Interviewer: The target is a DUF4440 domain-containing protein from an Acidobacteriota bacterium.

Target sequence: MKRILVIVAAFSAATALATWAHAQAATAKKPTRTPASTGAATEDQIMKMEKDRAAAVVRGDVAVLEKQTTDDYTFINRNGQLAGKSETMSALKSGDIKITANDVSDLKVRVYGNTAIVTGRTDTKGTMAGRDISGPVLFTRVYVKKDGRWQSVAFQQTPIVSP

Starting minibinder: SKAELKQDIAALKQLIKMAEDLKKSLKYAMKKGASPALKHWIKQSKEQVEAAAPNTEFAETKPKTMKEQVKALSKVLKEAKAQLKEDKKKLKS

Computed backbone of the complex, before any changes:
Amino acid sequence: MKRILVIVAAFSAATALATWAHAQAATAKKPTRTPASTGAATEDQIMKMEKDRAAAVVRGDVAVLEKQTTDDYTFINRNGQLAGKSETMSALKSGDIKITANDVSDLKVRVYGNTAIVTGRTDTKGTMAGRDISGPVLFTRVYVKKDGRWQSVAFQQTPIVSP
Amino acid sequence: SKAELKQDIAALKQLIKMAEDLKKSLKYAMKKGASPALKHWIKQSKEQVEAAAPNTEFAETKPKTMKEQVKALSKVLKEAKAQLKEDKKKLKS
Repeated sequence: MKRILVIVAAFSAATALATWAHAQAATAKKPTRTPASTGAATEDQIMKMEKDRAAAVVRGDVAVLEKQTTDDYTFINRNGQLAGKSETMSALKSGDIKITANDVSDLKVRVYGNTAIVTGRTDTKGTMAGRDISGPVLFTRVYVKKDGRWQSVAFQQTPIVSP
Repeated sequence: SKAELKQDIAALKQLIKMAEDLKKSLKYAMKKGASPALKHWIKQSKEQVEAAAPNTEFAETKPKTMKEQVKALSKVLKEAKAQLKEDKKKLKS
């Protein structure tokens, strides 16, 4: 029986990611360009939206998620798979993705005019097509402000792995 | 070397998880049907397994039906688990 040739670079990527996360936390500085009153209020609004989105996913409230998501939204999931808005919303609607817990922590928000970048952690319990997708991820989400409303334009998860 | 063996073990564990997950998703889709999103993710999952294990029947023949894909993935899993067991034994000796 011939040996399976396996081509995976998981160890190096996991080590680099863990090192990056520690370095990011150690060197992060408050942005200096913030307009005083609107910057803080916007950051609080975005943090609330992030928590509200996490709760809406658990409720299966697709209508809320659709309204807060741009038509050209992209999602890269914890398995490195890409989907758009229609795919993501249809999977939640159909129950192909079921999330039963979605705890958000370590939120950091950076606002650049009509763009906001969020990093954070989620501890998720759920399934996709019957398989377990539970576990912690770090994430980046990008919001854009269009017509006076903040909407998510991009979301990427990265699994937290042990060394 | 011992370092190479540890890397092979880690890679085999990841392949086994990927192949098991894909097999579950295919069986789910065969039983319940698949949303457009699930079809899209199954396609990406197949590509990931093919890239990770290019010299398997699954990757070389790219079976057309979900039933054939499940059968070929079961073969990948059997071989990868046997290889993992052998590599773990070598690491301890």

Every structure and outcome here is computed, and nothing has been measured.

What does Q83E do, in the binder's fourth helix?

Designer: It is predicted to be harmless, with no real gain. The glutamate keeps glutamine's contact with target R3 and its hydrogen bond to the backbone of target I4, and adds a salt bridge to R3. Other contacts along the target's N-terminal stretch shift, perhaps offsetting that. The starting design remains the incumbent.

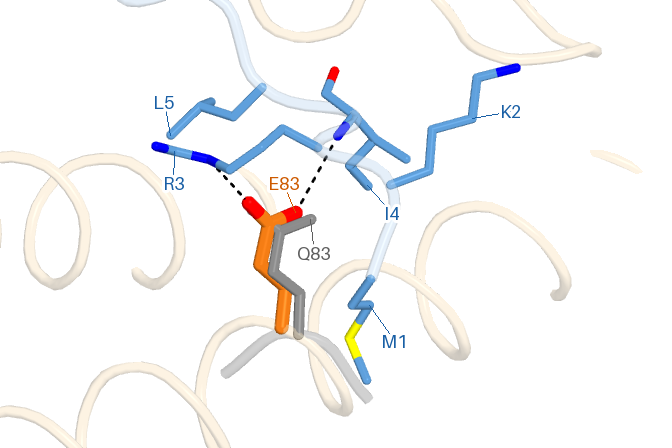
Binder swap Q83E beside target M1 to L5, with the old side chain gray, the new one orange and target residues blue. Each close-up shows one of several predicted models, with close polar atoms joined by dashes; the description keeps to bonds found in a majority of the models.

Interviewer: What about N55I, in the loop after the binder's second helix?

Designer: The modelled interaction gets stronger. Asparagine hydrogen-bonds to the backbone of target R3 and L5 and touches I4 and L5, while isoleucine simply rests against L5. A nonpolar side chain may suit this greasy stretch better, though binder K32 also gains a hydrogen bond to the backbone of target S94. This mutant becomes the incumbent.

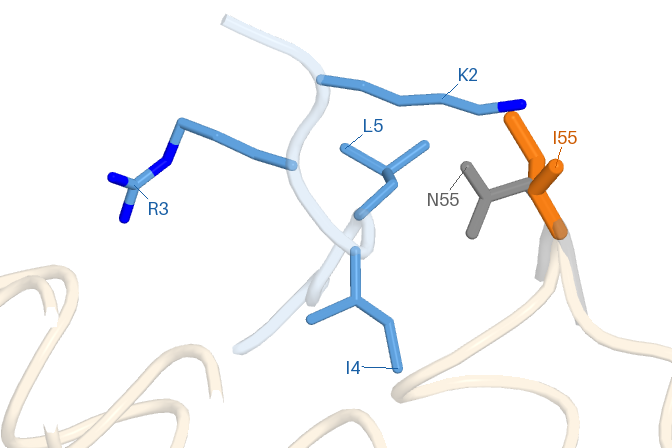
Binder swap N55I with target K2, R3, I4 and L5.

Interviewer: And D21E with K32E, both in the first helix?

Designer: That mutant scores far below the incumbent, with no reliable placement on the target. Binder D21 normally lies against target R131, while K32 bonds to target S94 and forms a salt bridge with D96. Reversing the charge beside D96 plausibly causes repulsion, but neither swap is tested alone. Both are dropped.

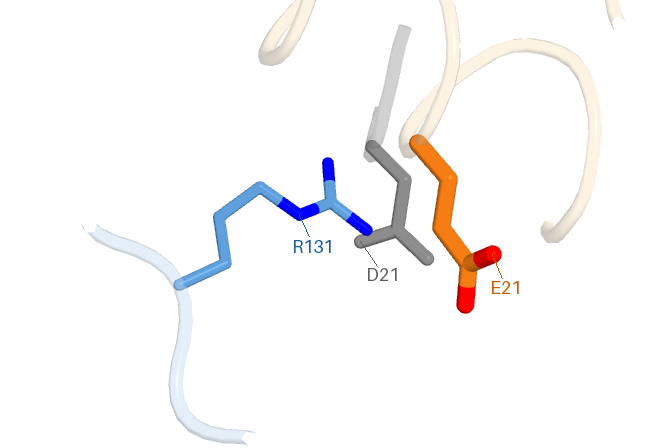
Binder swap D21E with target R131.

Interviewer: How does I42L fare, in the second helix?

Designer: It is predicted to be helpful, and the incumbent now carries it along with N55I. Neither side chain has a lasting contact with the target. Elsewhere, binder Q48 gains a hydrogen bond to target Q81, while binder Q83 and D87 lose hold of target R3. The helix may settle differently, but the contacts don't explain the gain.

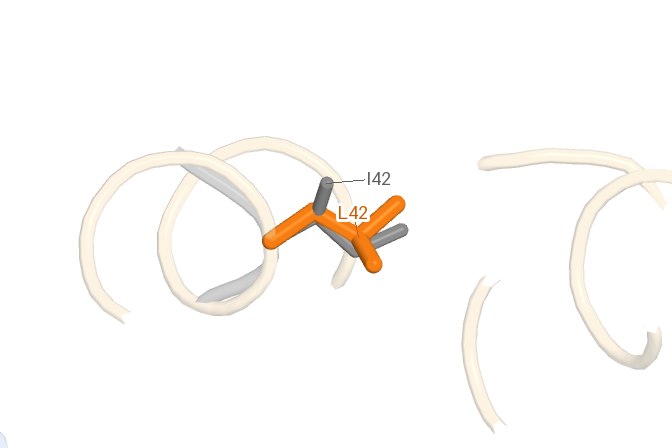
Binder swap I42L, with no target residue near enough to draw.

Interviewer: What happens with S25K, in the first helix?

Designer: This mutant is predicted to bind far worse, and no trustworthy complex emerges. The small serine hydrogen-bonds to the backbone of target A129. A long, positive lysine probably cannot fit there, and it would also sit near target R131. Serine stays.

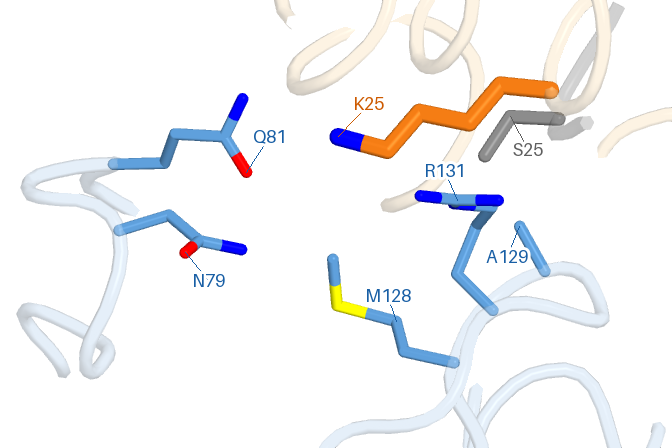
Binder swap S25K with target N79, Q81, M128, A129 and R131.

Interviewer: Suppose S35T, in the loop before the second helix, comes with H40S, inside that helix?

Designer: The pair scores level with the incumbent and is not kept. Threonine preserves serine's hydrogen bond to target D96, as its hydroxyl allows. Binder H40 bonds to the backbone of target L82 and touches E87, whereas serine only grazes them. The fourth helix regains its contacts with target R3, which might compensate.

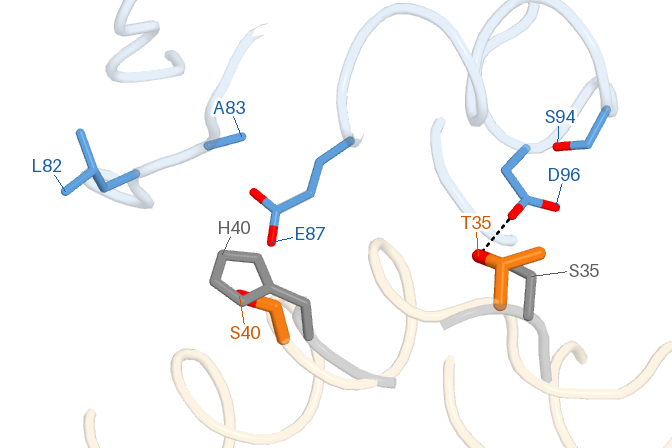
Binder swaps H40S and S35T with target L82, A83, E87, S94 and D96.

Interviewer: What about W41D and Q48N, both in the second helix?

Designer: Together they are predicted to be very harmful, leaving the binder's position uncertain. Binder W41 covers target Q81, A83, E87, A91, I97 and M128, and Q48 hydrogen-bonds to Q81 and the backbone of N79. Aspartate would put a charge on a largely nonpolar patch, and asparagine shortens the reach. Either could contribute, and both are discarded.

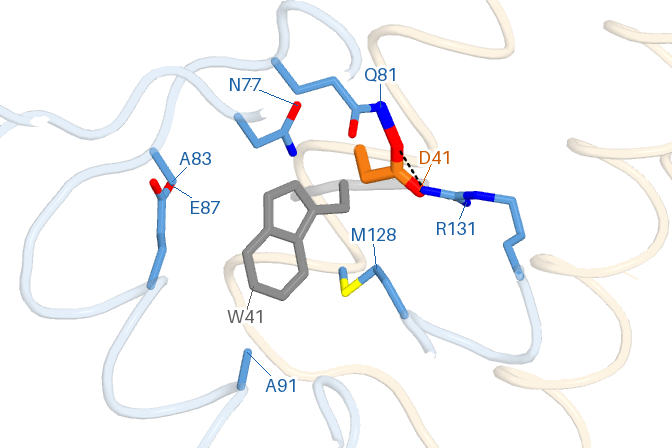
Binder swap W41D with target N77, Q81, A83, E87, A91, M128 and R131.

Interviewer: And D8M, early in the first helix?

Designer: The modelled interaction is essentially unchanged. Neither aspartate nor methionine holds a contact with the target, so the extra nonpolar surface apparently finds nothing to bury against. The incumbent stands.

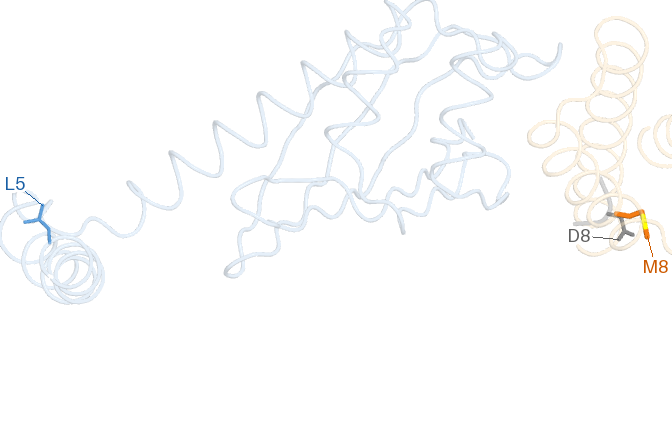
Binder swap D8M with target L5.

Interviewer: What does W41Y do when paired with Q83E?

Designer: This mutant is predicted to bind better, and it becomes the incumbent with both swaps. Tyrosine covers less than tryptophan but keeps an aromatic ring against target Q81, A83 and M128. Binder position 83, which had drifted out of contact, now forms a salt bridge with target R3 and a hydrogen bond to the I4 backbone. Salt bridges also form from binder D21 to target R131 and from binder D87 to R3. Q83E alone made no difference earlier, but in a different background, so neither swap can claim the credit.

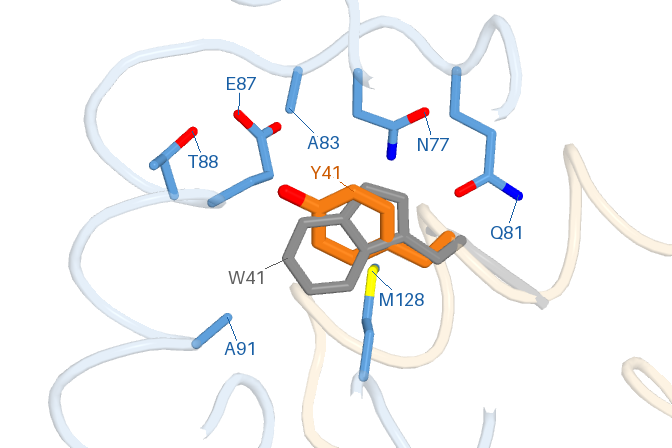
Binder swap W41Y with target N77, Q81, A83, E87, T88, A91 and M128.

Interviewer: How about A51S, near the end of the second helix?

Designer: It scores about the same as the incumbent and is left out. Both small side chains merely brush target I7, so the hydroxyl seems to add little. Binder E83 loses its hydrogen bond to target I4 at no evident cost.

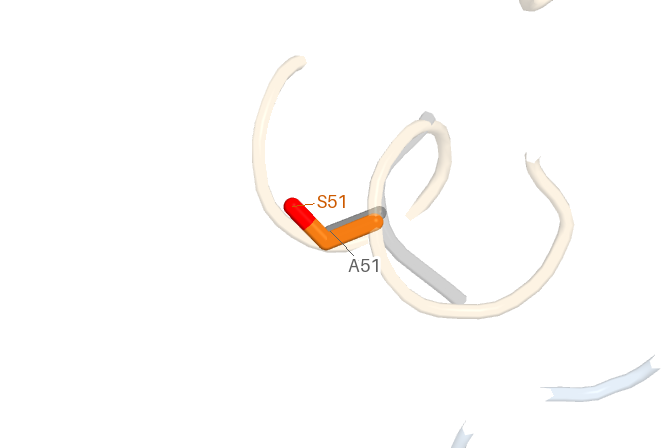
Binder swap A51S, with no target residue near enough to draw.

Interviewer: And L12H in the first helix with Q48Y in the second?

Designer: The modelled interaction gets weaker, so neither is kept. Binder L12 leans on target V6, a nonpolar contact that the more polar histidine gives up. Tyrosine trades glutamine's hydrogen bond to the backbone of target N79 for one to G80, which it also lies against. The salt bridge from binder D21 to target R131 goes too. The loss cannot be pinned on either swap.

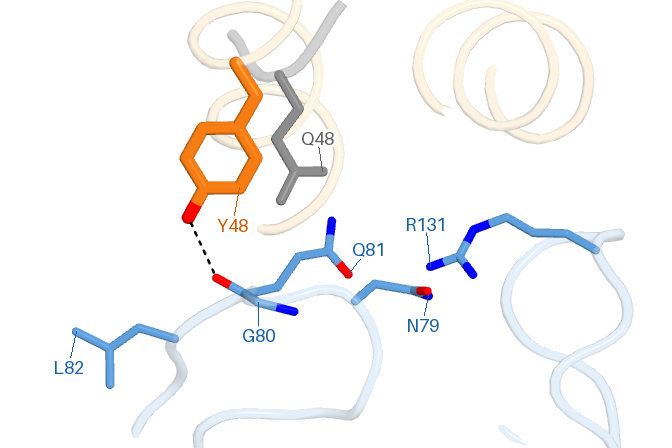
Binder swap Q48Y with target N79, G80, Q81, L82 and R131.

Interviewer: What comes of Q44Y in the second helix and P54V in the following loop?

Designer: The mutant scores far below the incumbent and is set aside. Tyrosine still touches target Q81 and L82 but lacks glutamine's hydrogen bond to the L82 backbone. Valine loses proline's contact with target I7 and may loosen the loop. Binder D87 also loses its salt bridge to target R3. Both swaps are plausible causes.

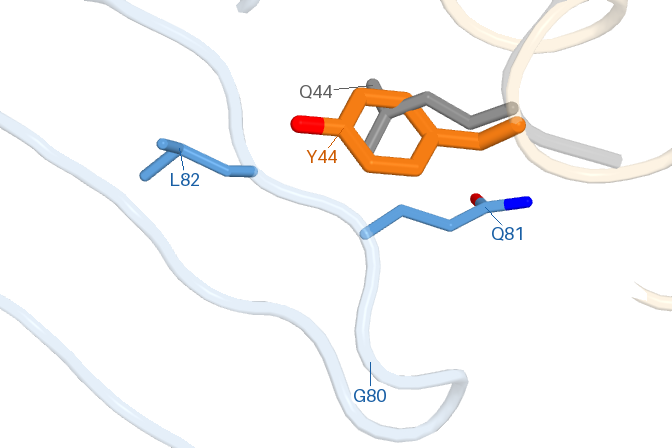
Binder swap Q44Y with target G80, Q81 and L82.

Interviewer: What about D8E with L26V, both in the first helix?

Designer: They are predicted to be harmless but no help, so the incumbent holds. The longer glutamate just reaches target L5, and binder position 26 stays clear of the target either way. Some contacts with target V6 and I7 disappear, suggesting that this stretch has some play.

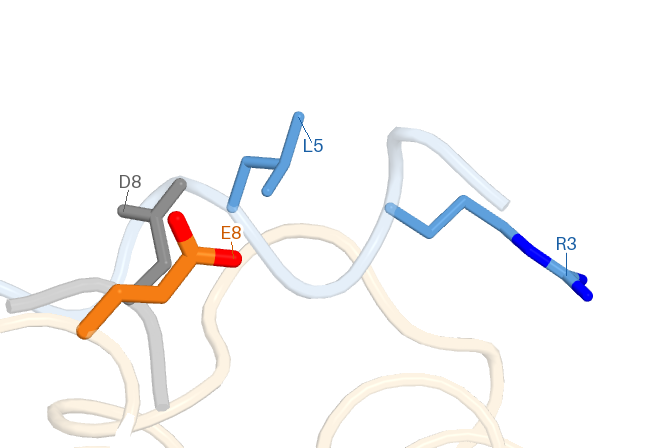
Binder swap D8E with target R3 and L5.

Interviewer: And Q44A on its own?

Designer: It is predicted to bind worse, so glutamine stays. Alanine still touches target Q81 but loses both the contact with L82 and the hydrogen bond to its backbone, and binder Y41 slips off Q81. Tyrosine at 44 lacks that bond too, which suggests that the amide's hold on the exposed strand edge matters.

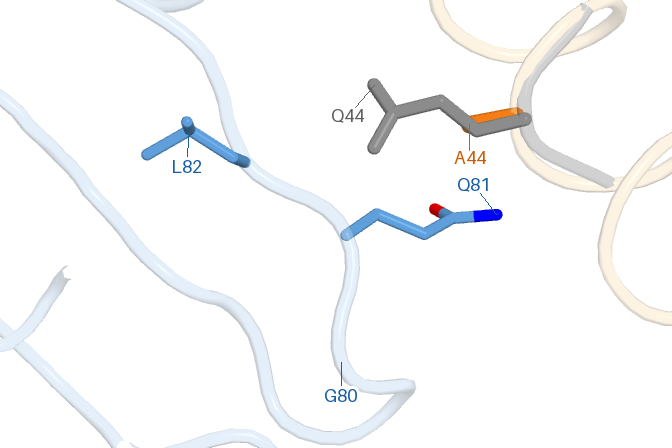
Binder swap Q44A with target G80, Q81 and L82.

Interviewer: What does K90E do, in the fourth helix?

Designer: The modelled interaction is about as strong as before, and the swap is not adopted. Lysine sits near the like-charged target R3. Glutamate removes that pairing but forms no lasting contact, and some binder contacts with target V6 and I7 fade. The repulsion probably costs little.

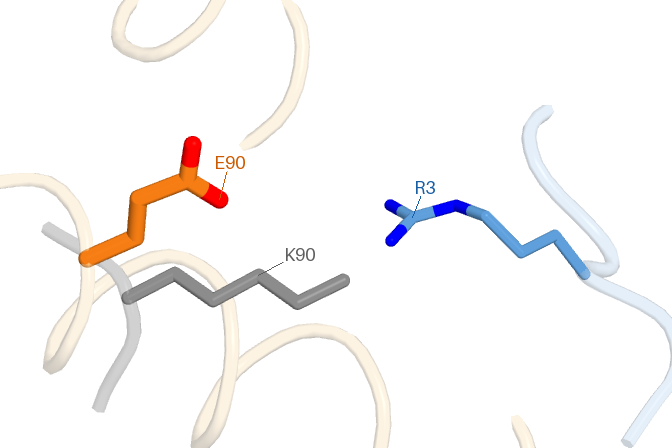
Binder swap K90E with target R3.

Interviewer: How do Y28L in the first helix and V76I in the fourth fare?

Designer: They are predicted to be very harmful together, and both are dropped. Binder Y28 hydrogen-bonds to target D96 and lies against D96 and A129, while leucine, with no hydroxyl, keeps only A129. Binder position 76 skims target I4 either way. Losing D96 is the likelier cause, though no mutant separates the swaps.

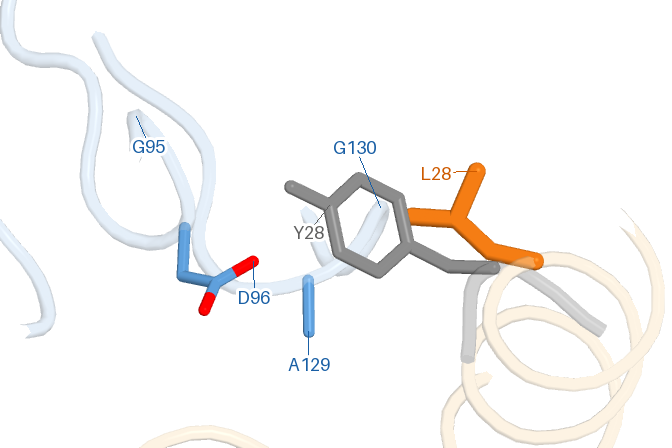
Binder swap Y28L with target G95, D96, A129 and G130.

Interviewer: And S93A, at the binder's C-terminus?

Designer: It scores on a par with the incumbent and is not retained. Neither residue engages the target, so there is presumably little to gain or lose.

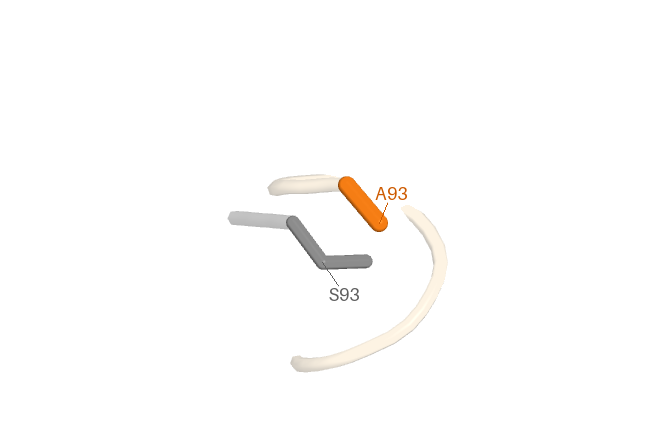
Binder swap S93A, with no target residue near enough to draw.

Interviewer: Which design comes out best overall?

Designer: The one carrying W41Y, I42L, N55I and Q83E. It is predicted to bind far better than the start, with a confidently modelled interface.

Its sequence: SKAELKQDIAALKQLIKMAEDLKKSLKYAMKKGASPALKHYLKQSKEQVEAAAPITEFAETKPKTMKEQVKALSKVLKEAKAELKEDKKKLKS

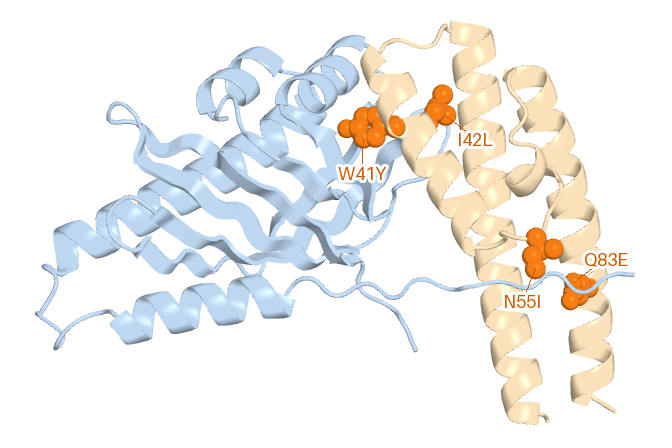
The whole final complex, with the target pale blue, the binder pale orange and side chains that differ from the start as orange spheres.

Interviewer: So what does this target want from a binder?

Designer: Along the target's strand, the predictions favor an aromatic ring at binder position 41, over target Q81, A83 and M128, and glutamine at 44, bonding to the L82 backbone. Glutamine at 48 reaches the backbone of target N79, and leucine is preferred to isoleucine at 42 for unclear reasons.

In the first helix, they favor a small serine at 25 against target A129, with Y28 and K32 offering a hydroxyl and a positive charge to target D96, and D21 facing target R131.

The target's N-terminal stretch appears to suit nonpolar partners: binder L12 at V6, P54 at I7 and I55 at L5. Acidic binder residues 83 and 87 pair with target R3, though adding that charge at 83 is not enough alone.

The predictions argue most directly against lysine at 25 and alanine at 44. Paired swaps also warn, less certainly, against an acid at 32 or 41, tyrosine at 44, and losing Y28 or the nonpolar contacts at 12 and 54. The swaps tried at peripheral binder positions 8, 26, 51, 90 and 93 make little predicted difference.